# Shaping a nanobody against an SRPBCC family protein

A tryptophan on a β-strand is the most distinctive residue of this site, which also takes in a greasy helix and nearby loops. The target was an SRPBCC family protein from a Chloroflexota bacterium, and the binder was a nanobody. All structures and binding outcomes here came from computation rather than experiment.

Target sequence: MAIDTEVSIHIDAPPARVYELVADISRMGEWSPETYRTEWIDEAAGAVPGARFKGYNRYGRIKWATTFEIEAADPGRQLSFATRFGKKTVGTRWSFALRPEGGGTELTQTRENLWTSRVVRGFEAVFMRGHEASFEASMRQTLERIKAAAEAKAAAQA

Starting nanobody: QVQLVESGGGVVQAGGSLRLSCAASGSLSRILASAWYRQAPGNVRRLVAAILDIFGLKNYEDSVRGRFTISRDNAENTVSLQMNSLKPEDTAIYYCNVFVENDDDDDDEESWGQGTQVTVSS

Residues are numbered sequentially along each chain, not by an antibody scheme. Each variant was made from, and compared with, the best design so far, called the reference.

## 1. Phenylalanine 55 to serine

With phenylalanine 55 changed to serine, predicted binding deteriorated relative to the starting design, and no reliable pose emerged. In the binder's CDR2 loop, Phe55 had rested against target Trp64 and Thr66. A small, polar serine probably could not cover that surface as a ring did.

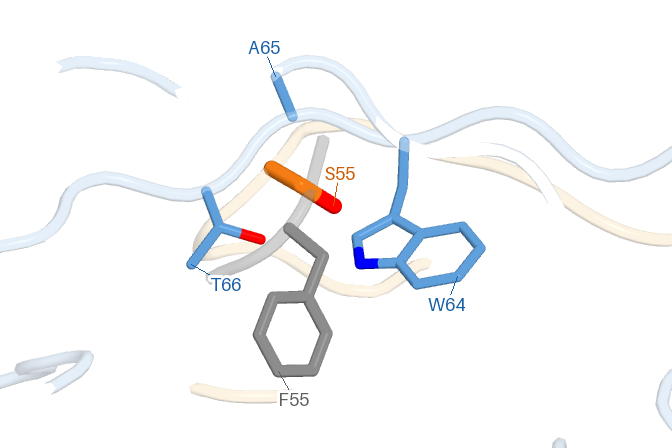
Phenylalanine 55 to serine, laid onto the reference pose by target Trp64, Ala65 and Thr66, with the old side chain gray, the new orange and target residues blue. In every panel, a dashed line is a polar contact in that particular model; the text counts only contacts that most of the models share.

## 2. Glutamate 110 to aspartate

Predicted affinity after mutating glutamate 110 to aspartate stood far above that of the reference. In CDR3, Glu110 had touched target Ser117 and Arg118 and hydrogen-bonded to the Arg118 backbone. Aspartate kept these contacts and added a bond to the target's Val119 backbone. The first turn of a helix exposes backbone NH groups, and the shorter acid probably met them more neatly. This variant became the reference.

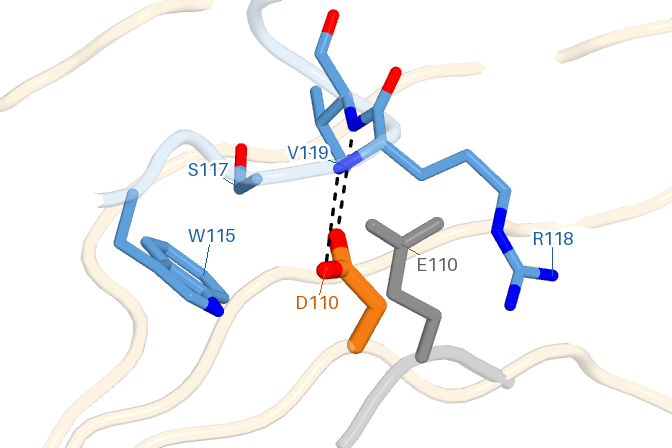
Glutamate 110 to aspartate, with target Trp115, Ser117, Arg118 and Val119.

## 3. Leucine 57 to threonine, phenylalanine 99 to alanine

Modelled engagement intensified when leucine 57 became threonine and phenylalanine 99 became alanine. In CDR2, Leu57 had packed against target Ile62, Trp64 and Phe123. Threonine retained the aromatic partners and hydrogen-bonded to the target's Lys63 backbone, a natural use of a hydroxyl beside a strand. In CDR3, Ala99 exchanged the ring's contacts with target Phe85, Trp115, Ser117 and Val119 for one with Thr89. Neither mutation could be credited alone, and both were carried forward.

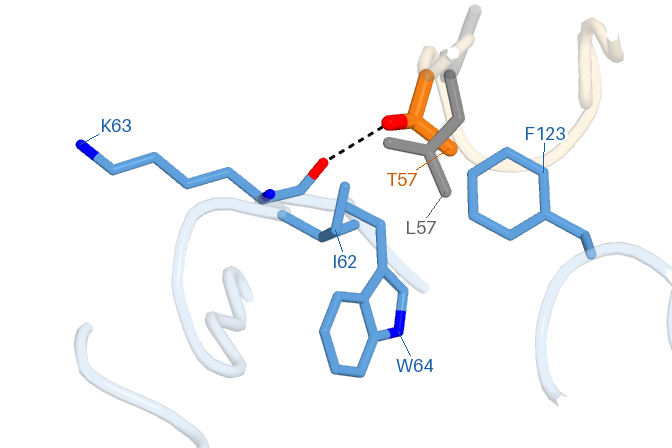
Leucine 57 to threonine, with target Ile62, Lys63, Trp64 and Phe123.

## 4. Valine 98 to proline, aspartate 103 to glutamate

With valine 98 changed to proline and aspartate 103 to glutamate, predicted binding deteriorated sharply, leaving no dependable pose. These CDR3 residues had only grazed target Val119 and Lys87, respectively, so lost contacts explained little. Proline may have distorted the base of the loop, though the mutations were not separated.

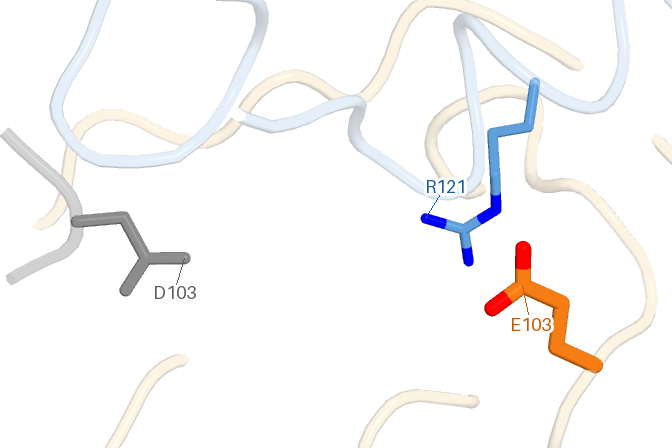
Aspartate 103 to glutamate, laid onto the reference pose, with target Arg121.

## 5. Leucine 52 to glutamate, asparagine 59 to leucine

Expected affinity after mutating leucine 52 to glutamate and asparagine 59 to leucine fell far below that of the reference, and the placement became uncertain. In CDR2, Leu52 had lain against target Val120 and Phe123, and Asn59 against Ile62, Phe123 and Phe127. Burying a charge on that oily surface was a plausible cause, but Leu59 may also have contributed.

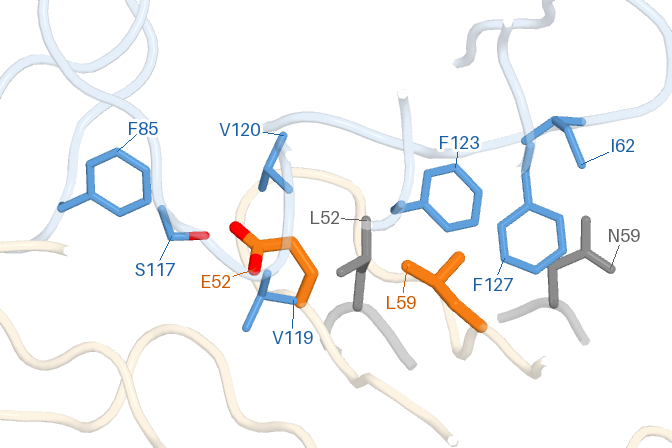
Leucine 52 to glutamate and asparagine 59 to leucine, with target residues including Ile62, Val120, Phe123 and Phe127.

## 6. Leucine 32 to valine

Computed engagement by the leucine 32 to valine variant waned greatly, and no trustworthy pose remained. From CDR1, Leu32 had reached target Phe85 and Thr89. Valine is also hydrophobic, but shorter and branched nearer the backbone, which suggested that shape mattered here.

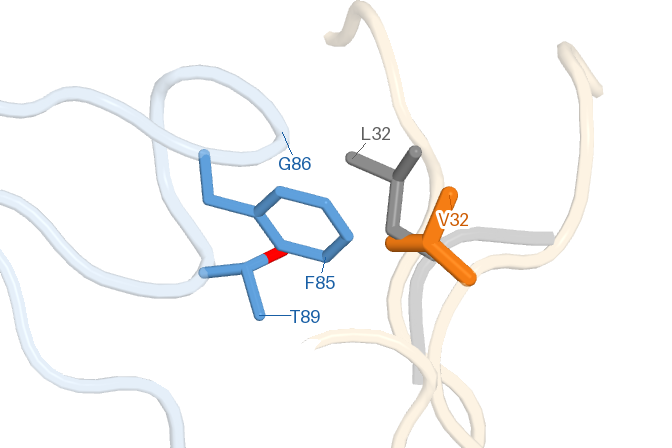
Leucine 32 to valine, with target Phe85, Gly86 and Thr89.

## 7. Alanine 33 to isoleucine, glutamate 109 to tryptophan

With alanine 33 changed to isoleucine and glutamate 109 to tryptophan, predicted binding deteriorated severely, without a convincing pose. Ala33 in CDR1 had sat against target Val119, while the backbone of Glu109 in CDR3 had hydrogen-bonded to target Arg118. Either larger side chain could have crowded the start of the helix.

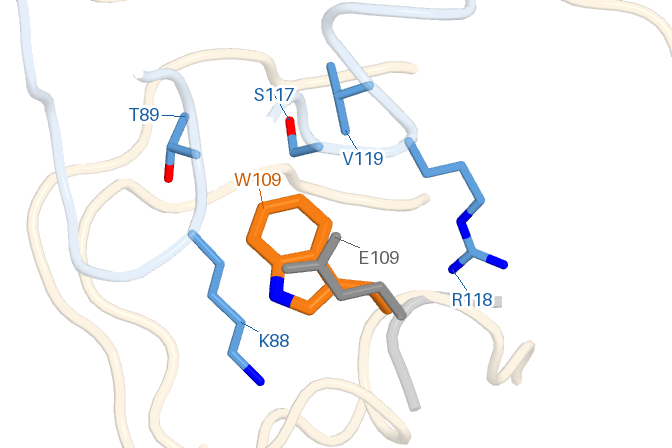
Glutamate 109 to tryptophan, laid onto the reference pose, with target residues including Ser117, Arg118 and Val119.

## 8. Serine 34 to phenylalanine, phenylalanine 55 to aspartate

Modelled affinity after mutating serine 34 to phenylalanine and phenylalanine 55 to aspartate stood far below that of the reference, with the docking unresolved. Ser34 in CDR1 had only brushed target Val119. Phe55 had packed against target Trp64 and Val90 and shared a backbone hydrogen bond with Ala65. Losing that ring echoed the first variant, although bulk at position 34 may also have hurt.

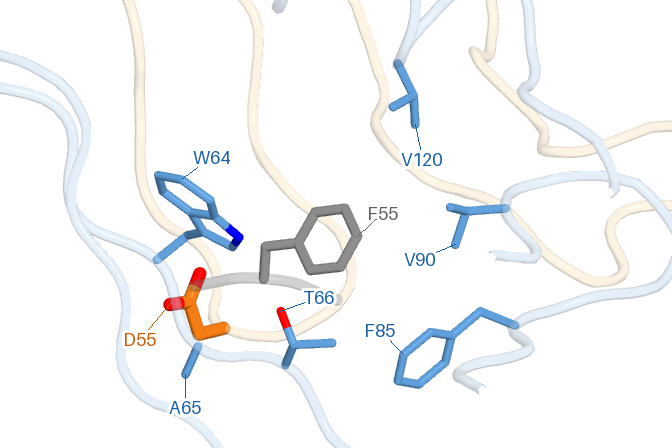
Phenylalanine 55 to aspartate, laid onto the reference pose, with target residues including Trp64, Ala65 and Val90.

## 9. Threonine 57 to serine

Predicted engagement by the threonine 57 to serine variant waned markedly. Serine kept a hydroxyl, yet held neither the bond to the target's Lys63 backbone nor the packing on Trp64 and Phe123. Binder Phe55 also lost its backbone bond to target Ala65. Threonine's methyl group probably both filled space and oriented the hydroxyl.

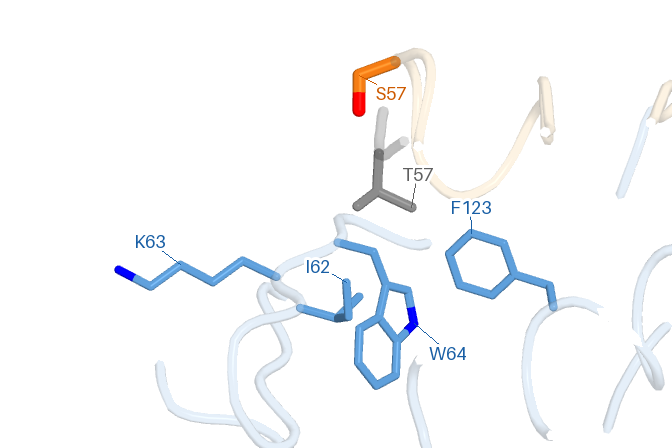
Threonine 57 to serine, with target Ile62, Lys63, Trp64 and Phe123.

## 10. Threonine 57 to tryptophan

With threonine 57 changed to tryptophan, expected binding deteriorated greatly, and no credible pose was found. The indole removed the hydroxyl facing target Lys63 and was probably too large to fit beside Trp64 and Phe123. Together with the serine result, this suggested a narrow size tolerance.

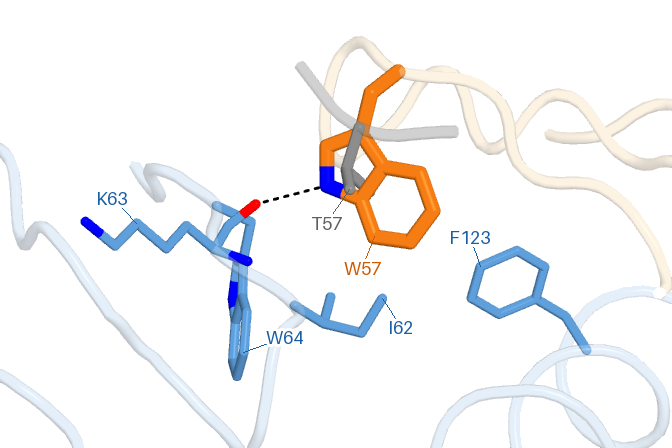
Threonine 57 to tryptophan, with target Ile62, Lys63, Trp64 and Phe123.

## 11. Alanine 35 to glycine

Computed affinity after mutating alanine 35 to glycine stood far below that of the reference. Either residue at this CDR1 position only skimmed target Val119, so direct contact did not explain the drop. Elsewhere, binder Ala50 left target Phe123 and binder Phe55 lost its bond to Ala65. Glycine may have loosened the scaffold supporting them.

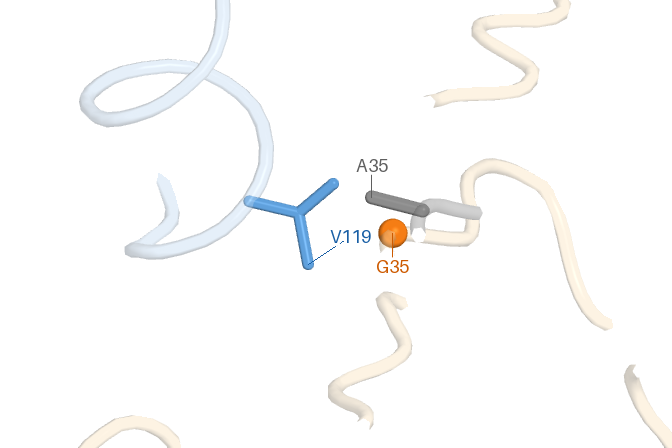
Alanine 35 to glycine, with target Val119.

## 12. Phenylalanine 55 to histidine, threonine 57 to glutamate

Modelled engagement waned steeply when phenylalanine 55 became histidine and threonine 57 became glutamate, and the pose shifted. His55 left target Trp64 and Val90 for Lys54, Ala65 and Thr66, hydrogen-bonding to Thr67. Glu57 touched target Lys63 and Trp64 but lacked threonine's backbone bond and Phe123 contact. The more polar pair apparently suited this aromatic patch poorly, though their separate effects were unknown.

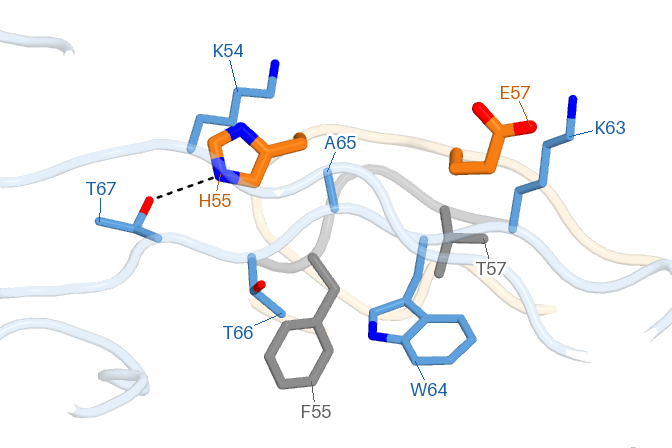
Phenylalanine 55 to histidine and threonine 57 to glutamate, with the old binder laid onto the new pose by target Lys54 and Lys63 through Thr67.

## 13. Leucine 32 to phenylalanine, aspartate 106 to glutamate

With leucine 32 changed to phenylalanine and aspartate 106 to glutamate, predicted binding deteriorated substantially. Phe32 kept target Phe85 but lost Thr89, while either acid at CDR3 position 106 only grazed target Lys88. Binder residues 55 and 57 lost their hydrogen bonds to the target strand. As with valine, a poor fit at position 32 was plausible, but Glu106 could not be excluded.

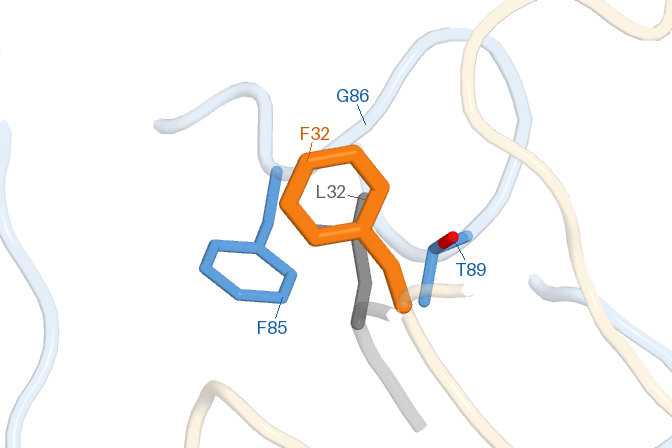
Leucine 32 to phenylalanine, with target Phe85, Gly86 and Thr89.

## 14. Asparagine 102 to leucine

Predicted affinity after mutating asparagine 102 to leucine stood above that of the reference. Neither residue made lasting contact with the target, so the effect was presumably indirect, perhaps through the shape of CDR3. Binder Arg30 gained a hydrogen bond to the target's Phe85 backbone, while binder Leu32 packed against target Lys88 and binder Asp108 formed a salt bridge with it. Binder Glu109 lost its bond to target Arg118. This variant became the reference.

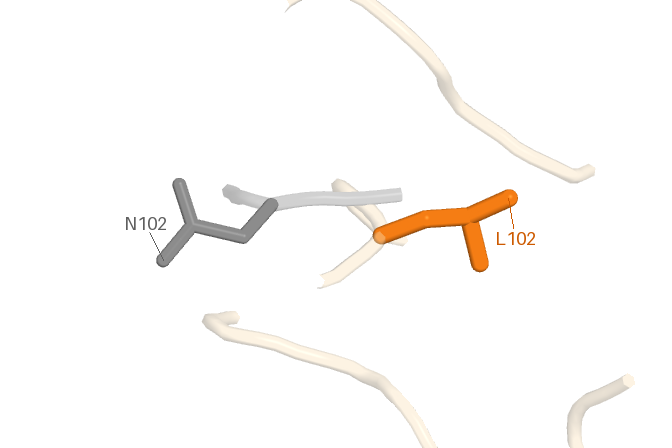
Asparagine 102 to leucine, with no target residue close enough to be drawn.

## 15. Aspartate 107 to tryptophan

Computed engagement by the aspartate 107 to tryptophan variant waned sharply. Asp107 in CDR3 had had no steady partner, whereas tryptophan packed against target Val90 and Trp115. However, binder Leu32, Phe55 and Asn97 lost touch with target Lys88, Thr66 and Val119, respectively. The new hydrophobic contacts may have come at the expense of the surrounding fit.

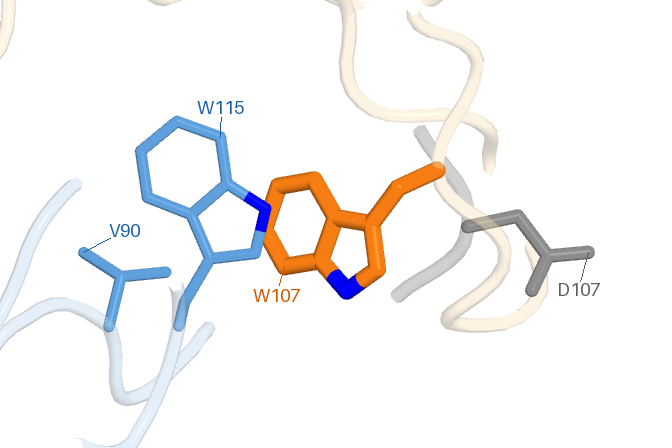
Aspartate 107 to tryptophan, with target Val90 and Trp115.

## 16. Valine 98 to isoleucine

With valine 98 changed to isoleucine, predicted binding persisted essentially unchanged. Both residues only brushed target Val119, and binder Trp112 picked up a contact with target Arg118. Unlike proline, isoleucine probably preserved the local backbone. The mutation was not kept.

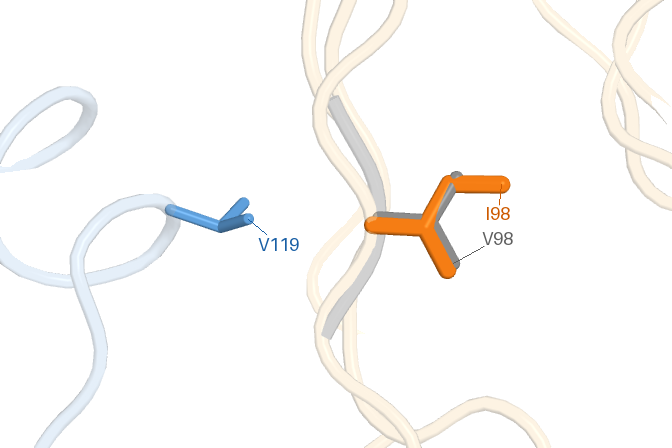
Valine 98 to isoleucine, with target Val119.

## What this target wants from a binder

The best design was variant 14, carrying Thr57, Ala99, Leu102 and Asp110. Its interface was modelled with confidence, and its predicted binding far exceeded that of the starting nanobody.

Final nanobody: QVQLVESGGGVVQAGGSLRLSCAASGSLSRILASAWYRQAPGNVRRLVAAILDIFGTKNYEDSVRGRFTISRDNAENTVSLQMNSLKPEDTAIYYCNVAVELDDDDDDEDSWGQGTQVTVSS

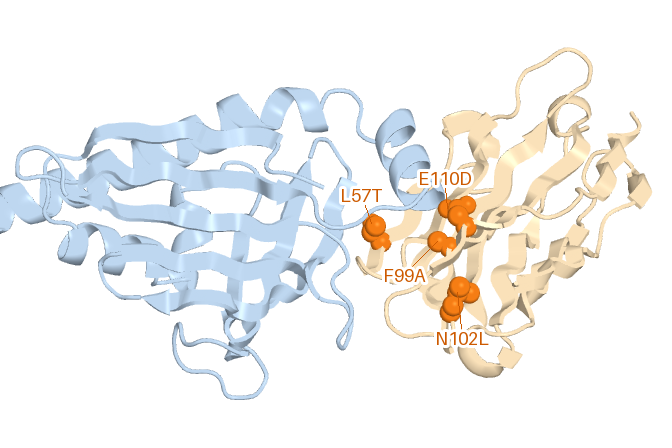
The final complex, with the target pale blue, the binder pale orange and side chains differing from the start as orange spheres.

The predictions favored closely fitted hydrophobic packing edged by hydrogen bonds to the target backbone. Along the target strand, that meant phenylalanine at binder position 55 against Trp64, and threonine at 57 bonding to Lys63. Binder Ala33, Leu47, Ala50, Leu52 and Asn59 covered the helix face from target Val119 to Phe127, while binder Leu32 and Ile54 met target Phe85 and Trp115.

In CDR3, the models preferred a short acid at 110, facing the backbone of target Arg118 and Val119. Binder Asp108 paired with target Lys88, leucine at 102 seemed to help indirectly, and alanine sufficed at 99.

The predictions argued against polar replacements at 55, resizing Leu32 or Thr57, glycine at 35 and tryptophan at 107. Charge at 52, bulk at 33, 34 or 109, and proline at 98 were also suspect, though each was tested only alongside another mutation.